A tryptophan on a β-strand, with a hydrophobic loop and several acidic side chains nearby, marks the binding site on this target, a DUF3630 domain-containing protein from Sphingomonas.

The target sequence is: MAAFGHIEDVQSSPQFGNSGPDGWAFTFWGSATCDEEVHRRLIESVAALSPDTDLLLPKWIAGEDCIEGSMIWKGARVWVWLETVLNLTSFWSEDRASIDSLRAATLHLARAV

The starting binder, a helical miniprotein of 87 residues, is: MEELVKVIESSRFGVSPDKVKEIVEKYKKRLAGKPSSVSAEEFAEILEDELIKLIEKMLKSGKEYTPEEVLERIERLASSLLNAYTQ

All structures here, and all verdicts on whether a change helps, harms or leaves binding alone, come from computation rather than measurement.

At the start, the binder's third helix lays L54 against target loop residues V85 and L86, while K57 hydrogen-bonds to the V85 backbone. K63 and Y65, in the following binder loop, meet target D65. From the fourth helix, R73 and R76 form salt bridges with target D65 and E83 respectively, S80 rests on target W29, and A84 on target H6. Each design is made from, and compared with, the best so far, called the parent.

The first design carries N83->S + A84->R, and predicted binding is improved. On the fourth helix, S83 grazes target H6 where the asparagine had no stable contact, and R84 lies against H6 as the alanine did. The contacts shift too little to explain the gain or assign it to either change. Both are carried forward.

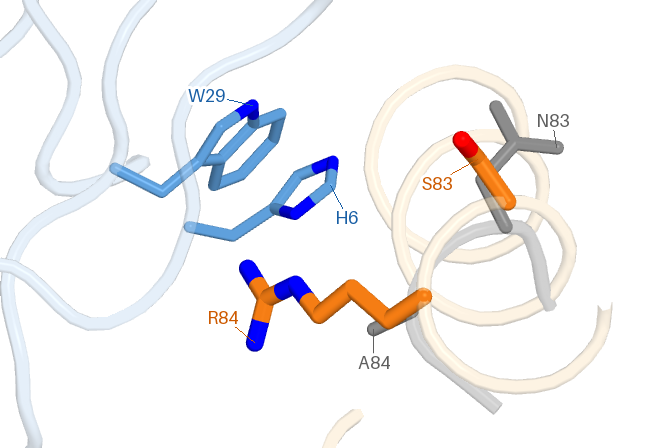
N83->S + A84->R is shown near target H6 and W29, with old side chains gray, new ones orange and target residues blue. These views use one predicted model apiece and draw its polar contacts as dashes; the text counts only contacts that most of the models share.

With R73->Q + L77->V, predicted binding is greatly reduced. In the parent, R73 pairs with target D65 and leans on L86, while L77, a turn along the fourth helix, brushes target W29 and L86. The variant cannot be placed reliably on the target. Losing the positive charge is a plausible cause, though the shorter valine may contribute.

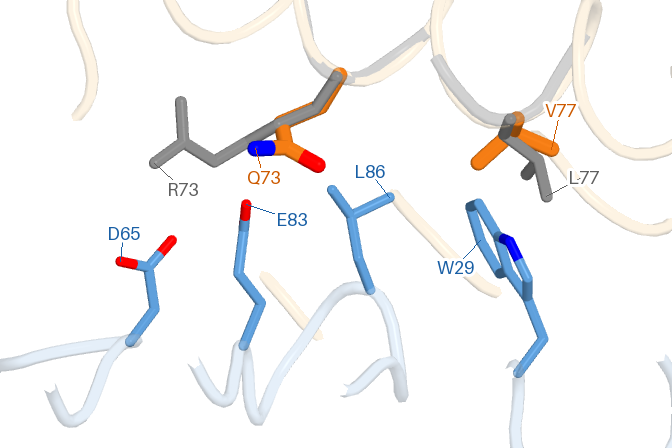
R73->Q + L77->V is overlaid on the parent's pose beside target W29, D65, E83 and L86.

R84->Y comes out behind in the prediction. Tyrosine lies against target H6 just as arginine does, so the contacts leave the difference unexplained. Perhaps a flexible, positive side chain suits this acidic site better than a rigid ring. R84 stays.

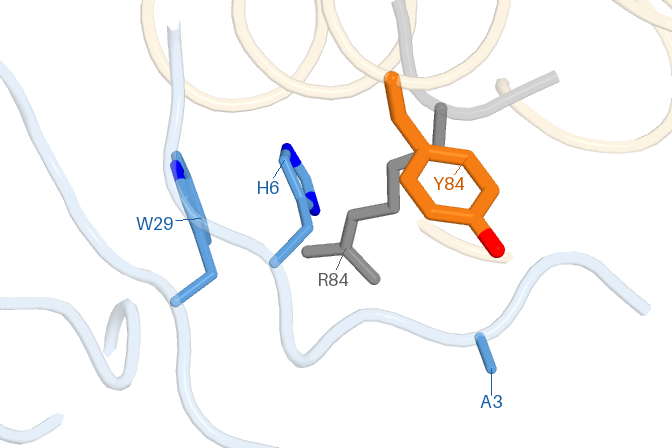
R84->Y is shown with target A3, H6 and W29.

The predicted effect of K57->Y + Q87->L is strongly negative. The parent's K57 both covers target V85 and bonds to its backbone, whereas Q87, at the binder's tail, only skims target H6. No dependable complex emerges for the variant. Position 57 is the likelier cause, since lysine offers a slim hydrocarbon stem and a mobile hydrogen-bond donor that tyrosine would struggle to imitate.

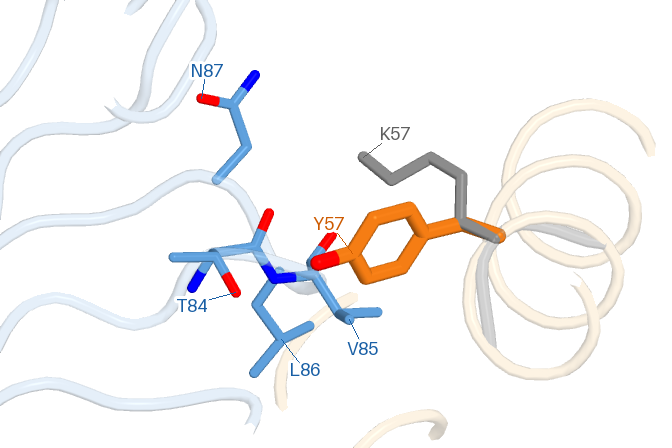
K57->Y is overlaid on the parent's pose next to target T84, V85, L86 and N87.

S61->A + S83->A is predicted to be neutral. Position 61, on the third helix, keeps its glancing contact with target G63 and V85, as does position 83 with target H6. Neither serine hydroxyl appears to do much in this parent, which is retained.

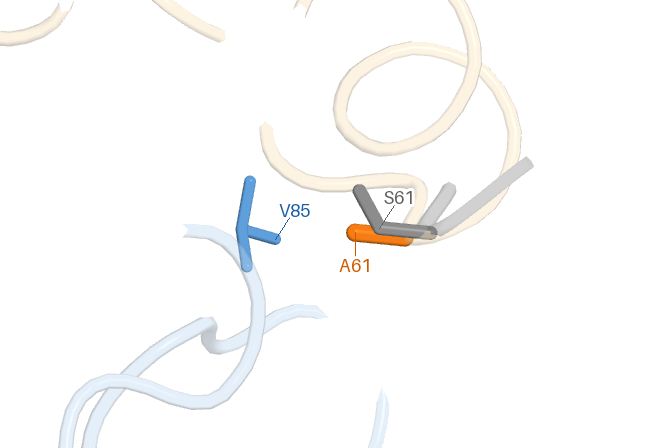
S61->A is shown beside target V85.

K57->Y + S61->I falls far behind in the prediction. K57's hold on target V85 and S61's light touch on target G63 and V85 give way to an uncertain binding position. The tyrosine is again a suspect, but a bulky, branched isoleucine might also crowd this loop.

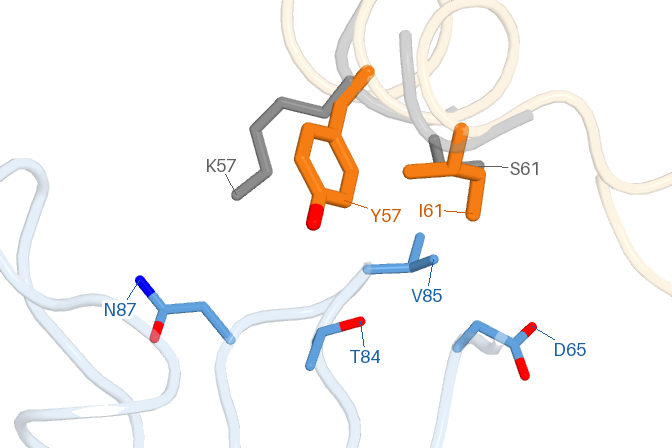
K57->Y + S61->I is shown with target D65, T84, V85 and N87.

On its own, S61->D is predicted to be highly deleterious. Although the serine hardly reaches target G63 and V85, replacing it with aspartate leaves no credible complex. Alanine was tolerated, so the added charge is a likelier problem than the lost hydroxyl, perhaps through repulsion from nearby target D65.

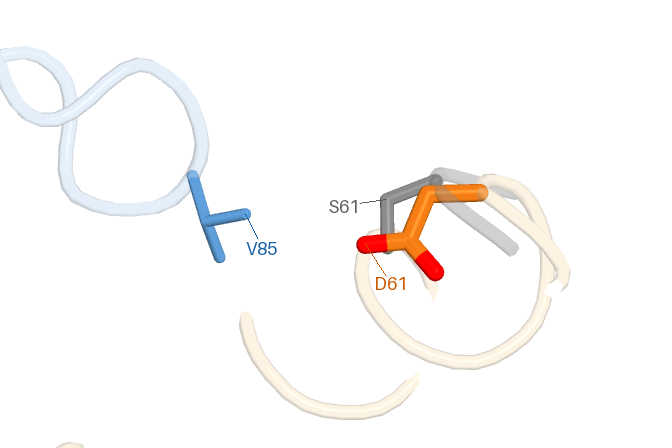
S61->D is shown next to target V85.

For L77->F + Q87->H, predicted binding is reduced. F77 settles against target W29, which leucine only brushed, and binder L54 picks up target V85, but H87 loses the tail's faint contact with target H6. Either change could be responsible. Extra packing evidently does not guarantee a better design.

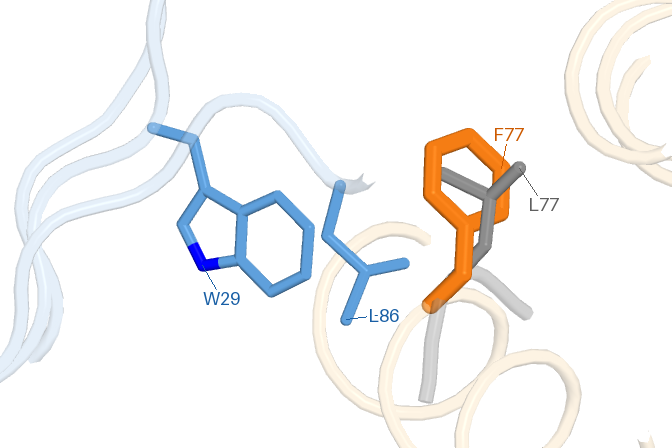
L77->F is shown with target W29 and L86.

K57->E + Y65->D sharply lowers predicted binding. The parent donates hydrogen bonds from K57 to the target V85 backbone and from Y65 to target D65, and the variant has no trustworthy placement. Carboxylates cannot normally act as donors, and they probably also repel this acidic surface.

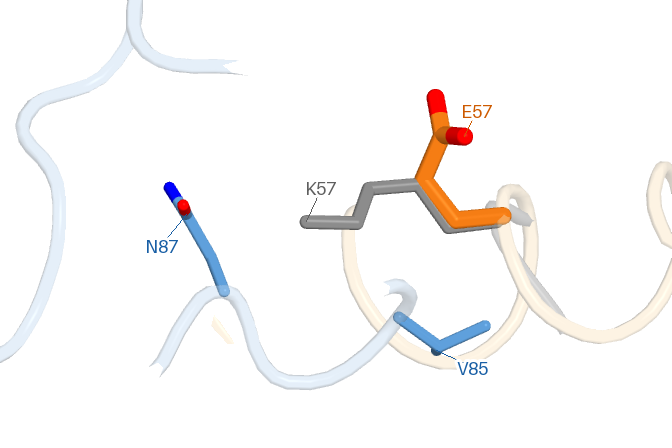
K57->E is overlaid on the parent's pose near target V85 and N87.

R76->F has a large negative predicted effect. In the current parent, R76 hydrogen-bonds to target strand residue T27 and lies across W29 and L86. With phenylalanine, the binder finds no convincing position. Hydrophobic bulk alone seems a poor substitute for arginine's reach and charged tip.

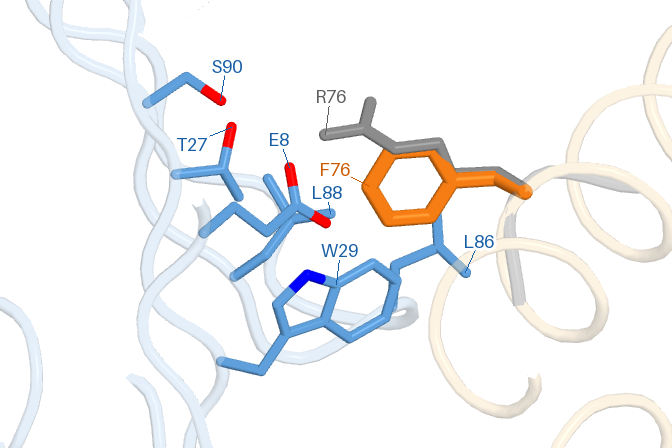
R76->F is overlaid on the parent's pose among target E8, T27, W29, L86, L88 and S90.

The design with L54->E + S80->N comes out far behind in the prediction. The parent's L54 rests on target L86, and its S80 sits against target W29 and hydrogen-bonds to it. How the variant would dock is unresolved. A charge against a hydrophobic loop and a larger side chain against the tryptophan are both plausible liabilities.

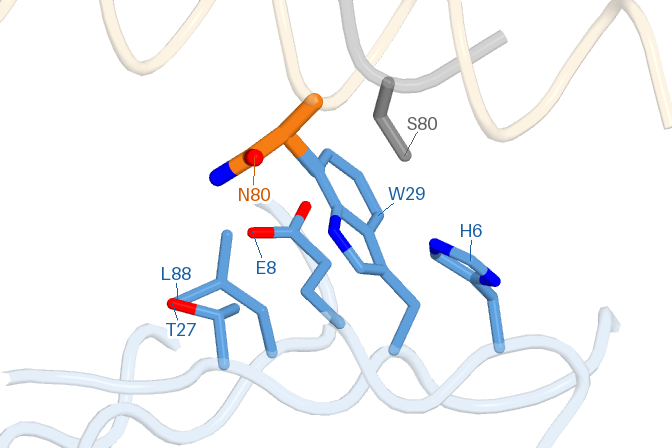
S80->N is shown among target H6, E8, T27, W29 and L88.

After M58->Q, predicted binding is much reduced. This third-helix methionine only grazes target V85, yet the variant yields no reliable complex. So faint a contact does not explain the loss. Methionine may instead support the binder's own packing, or keep the surroundings of V85 nonpolar.

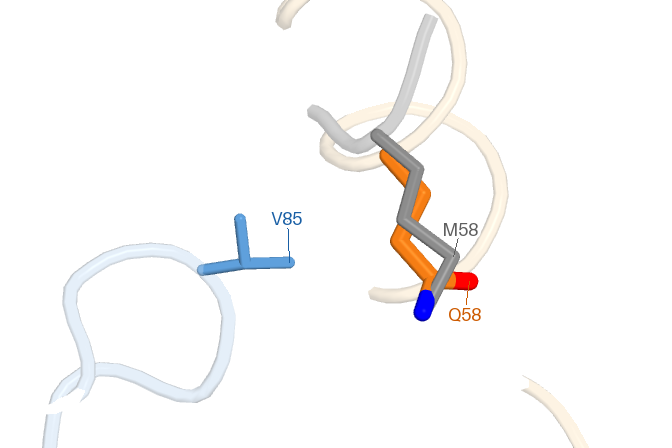
M58->Q is shown beside target V85.

R73->K + L77->M leaves predicted binding essentially unchanged. K73 preserves the salt bridge to target D65 and the contact with L86, and also pairs with E83. M77 brushes target W29 and L86 as leucine did, and binder K63 gains a salt bridge to D65. Set beside the earlier glutamine design, this suggests that positive charge is what counts at 73, although the partner changes differ. The parent is kept.

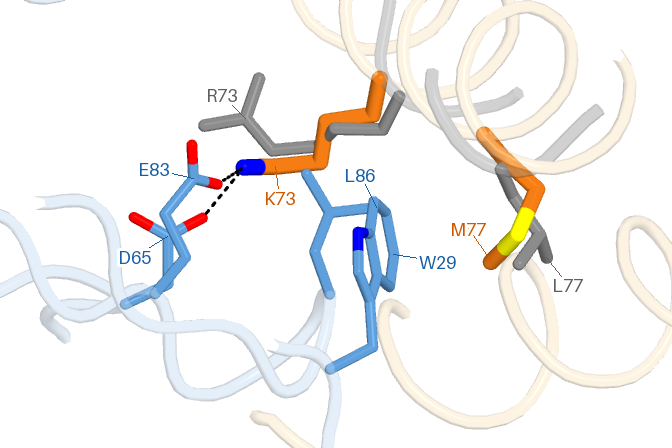
R73->K + L77->M is shown with target W29, D65, E83 and L86.

S61->R is predicted to be beneficial. Where serine scarcely met the target, arginine forms a salt bridge with D65, hydrogen-bonds to the side chain and backbone of T84, and lies along T84 and V85. Its binder neighbors engage too: K57 bonds to the T84 backbone, M58 closes on V85, and K63 pairs with D65. With alanine tolerated and aspartate strongly disfavored, this position seems to reward positive charge and reach. This design becomes the parent.

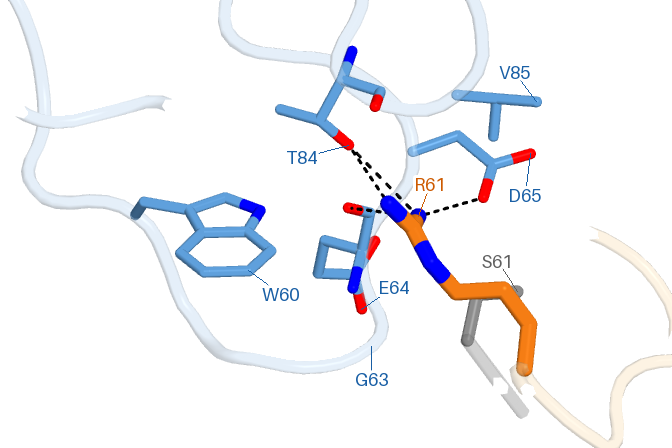
S61->R is shown with target W60, G63, E64, D65, T84 and V85.

With K57->Y + R73->F, the predicted effect is strongly negative. The parent's K57 bonds to the backbone of target T84 and V85, and R73 bridges target D65 and E83. The variant has no well-defined binding position. Aromatic rings might cover the hydrophobic loop, but presumably cannot replace that polar network.

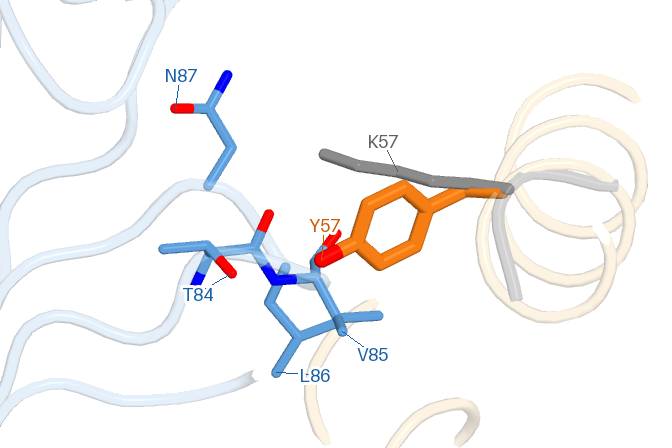
K57->Y is overlaid on the parent's pose alongside target T84, V85, L86 and N87.

R61->V + R76->V is predicted to be very deleterious. V61 merely skims target G63 and V85, giving up the bonds to D65 and T84. V76 still meets target W29 and L86 but loses arginine's salt bridge to E8, hydrogen bond to T27 and contact with L88. Binder R73 also slips off target V85. The remaining packing apparently cannot make up for what the long, charged side chains supplied.

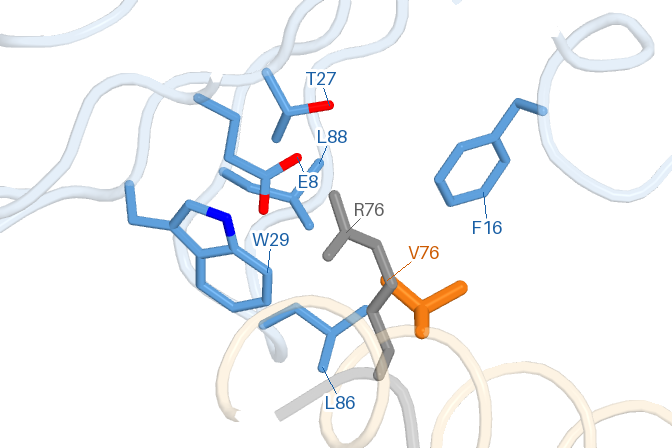
R76->V is shown among target E8, F16, T27, W29, L86 and L88.

E72->Q + S80->G comes out far ahead in the prediction. Position 72, on the fourth helix, has no lasting target contact before or after. G80 gives up serine's hydrogen bond to target W29 and only grazes H6, E8 and W29. Further along the binder, however, S83 now meets target E8, R84 makes a backbone hydrogen bond with H6, and Q87 rests on H6. Removing the side chain may let the helix end approach the target more closely, while Q72 may help by removing a negative charge. Their effects cannot be separated, and both are kept.

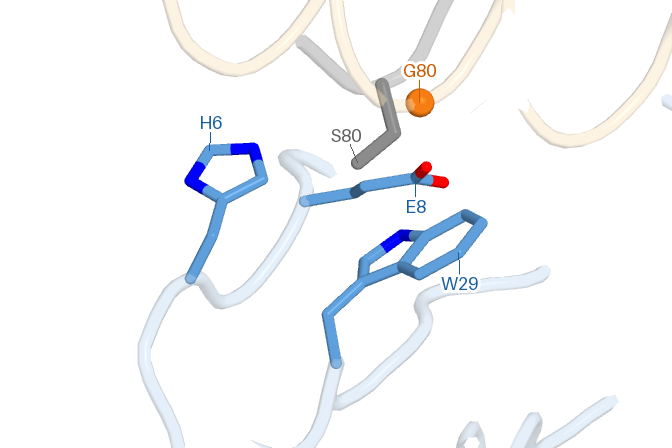
S80->G is shown with target H6, E8 and W29.

That design is the best overall, carrying S61->R + E72->Q + S80->G + N83->S + A84->R. Its interface is modelled with confidence, and its predicted binding is greatly improved over the start.

Its sequence is: MEELVKVIESSRFGVSPDKVKEIVEKYKKRLAGKPSSVSAEEFAEILEDELIKLIEKMLKRGKEYTPEEVLQRIERLASGLLSRYTQ

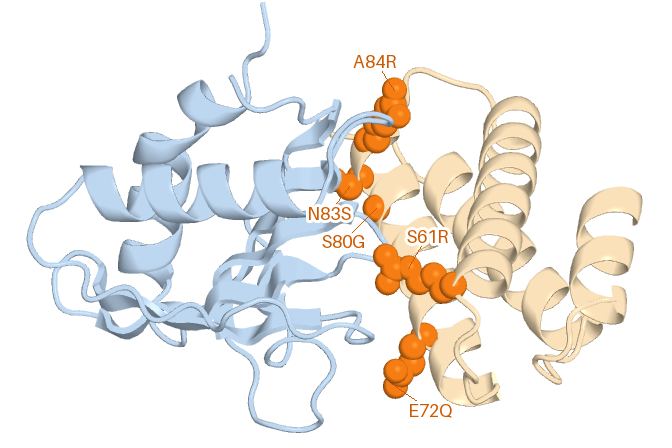
The whole final complex is shown with the target pale blue, the binder pale orange and side chains that differ from the start as orange spheres.

Against this target, the predictions favor long, positive side chains at binder positions 57, 61, 73 and 76. Their stems cover target V85, L86 and W29, while their tips reach D65, E83, E8, T27 and the backbone of T84 and V85. Arginine or lysine appears to serve at 73. Binder K63 and Y65 add to the hold on D65, and hydrophobic L54, M58 and L77 line the contact with the loop and tryptophan. Glycine at 80, together with a neutral residue at 72, is favored in a design where S83, R84 and Q87 engage target H6 through D9. The predictions argue against acidic residues facing the site and against aromatic or short replacements for the positive side chains. More tentatively, since these changes came in pairs, they also disfavor a ring at 77 and added bulk at 80.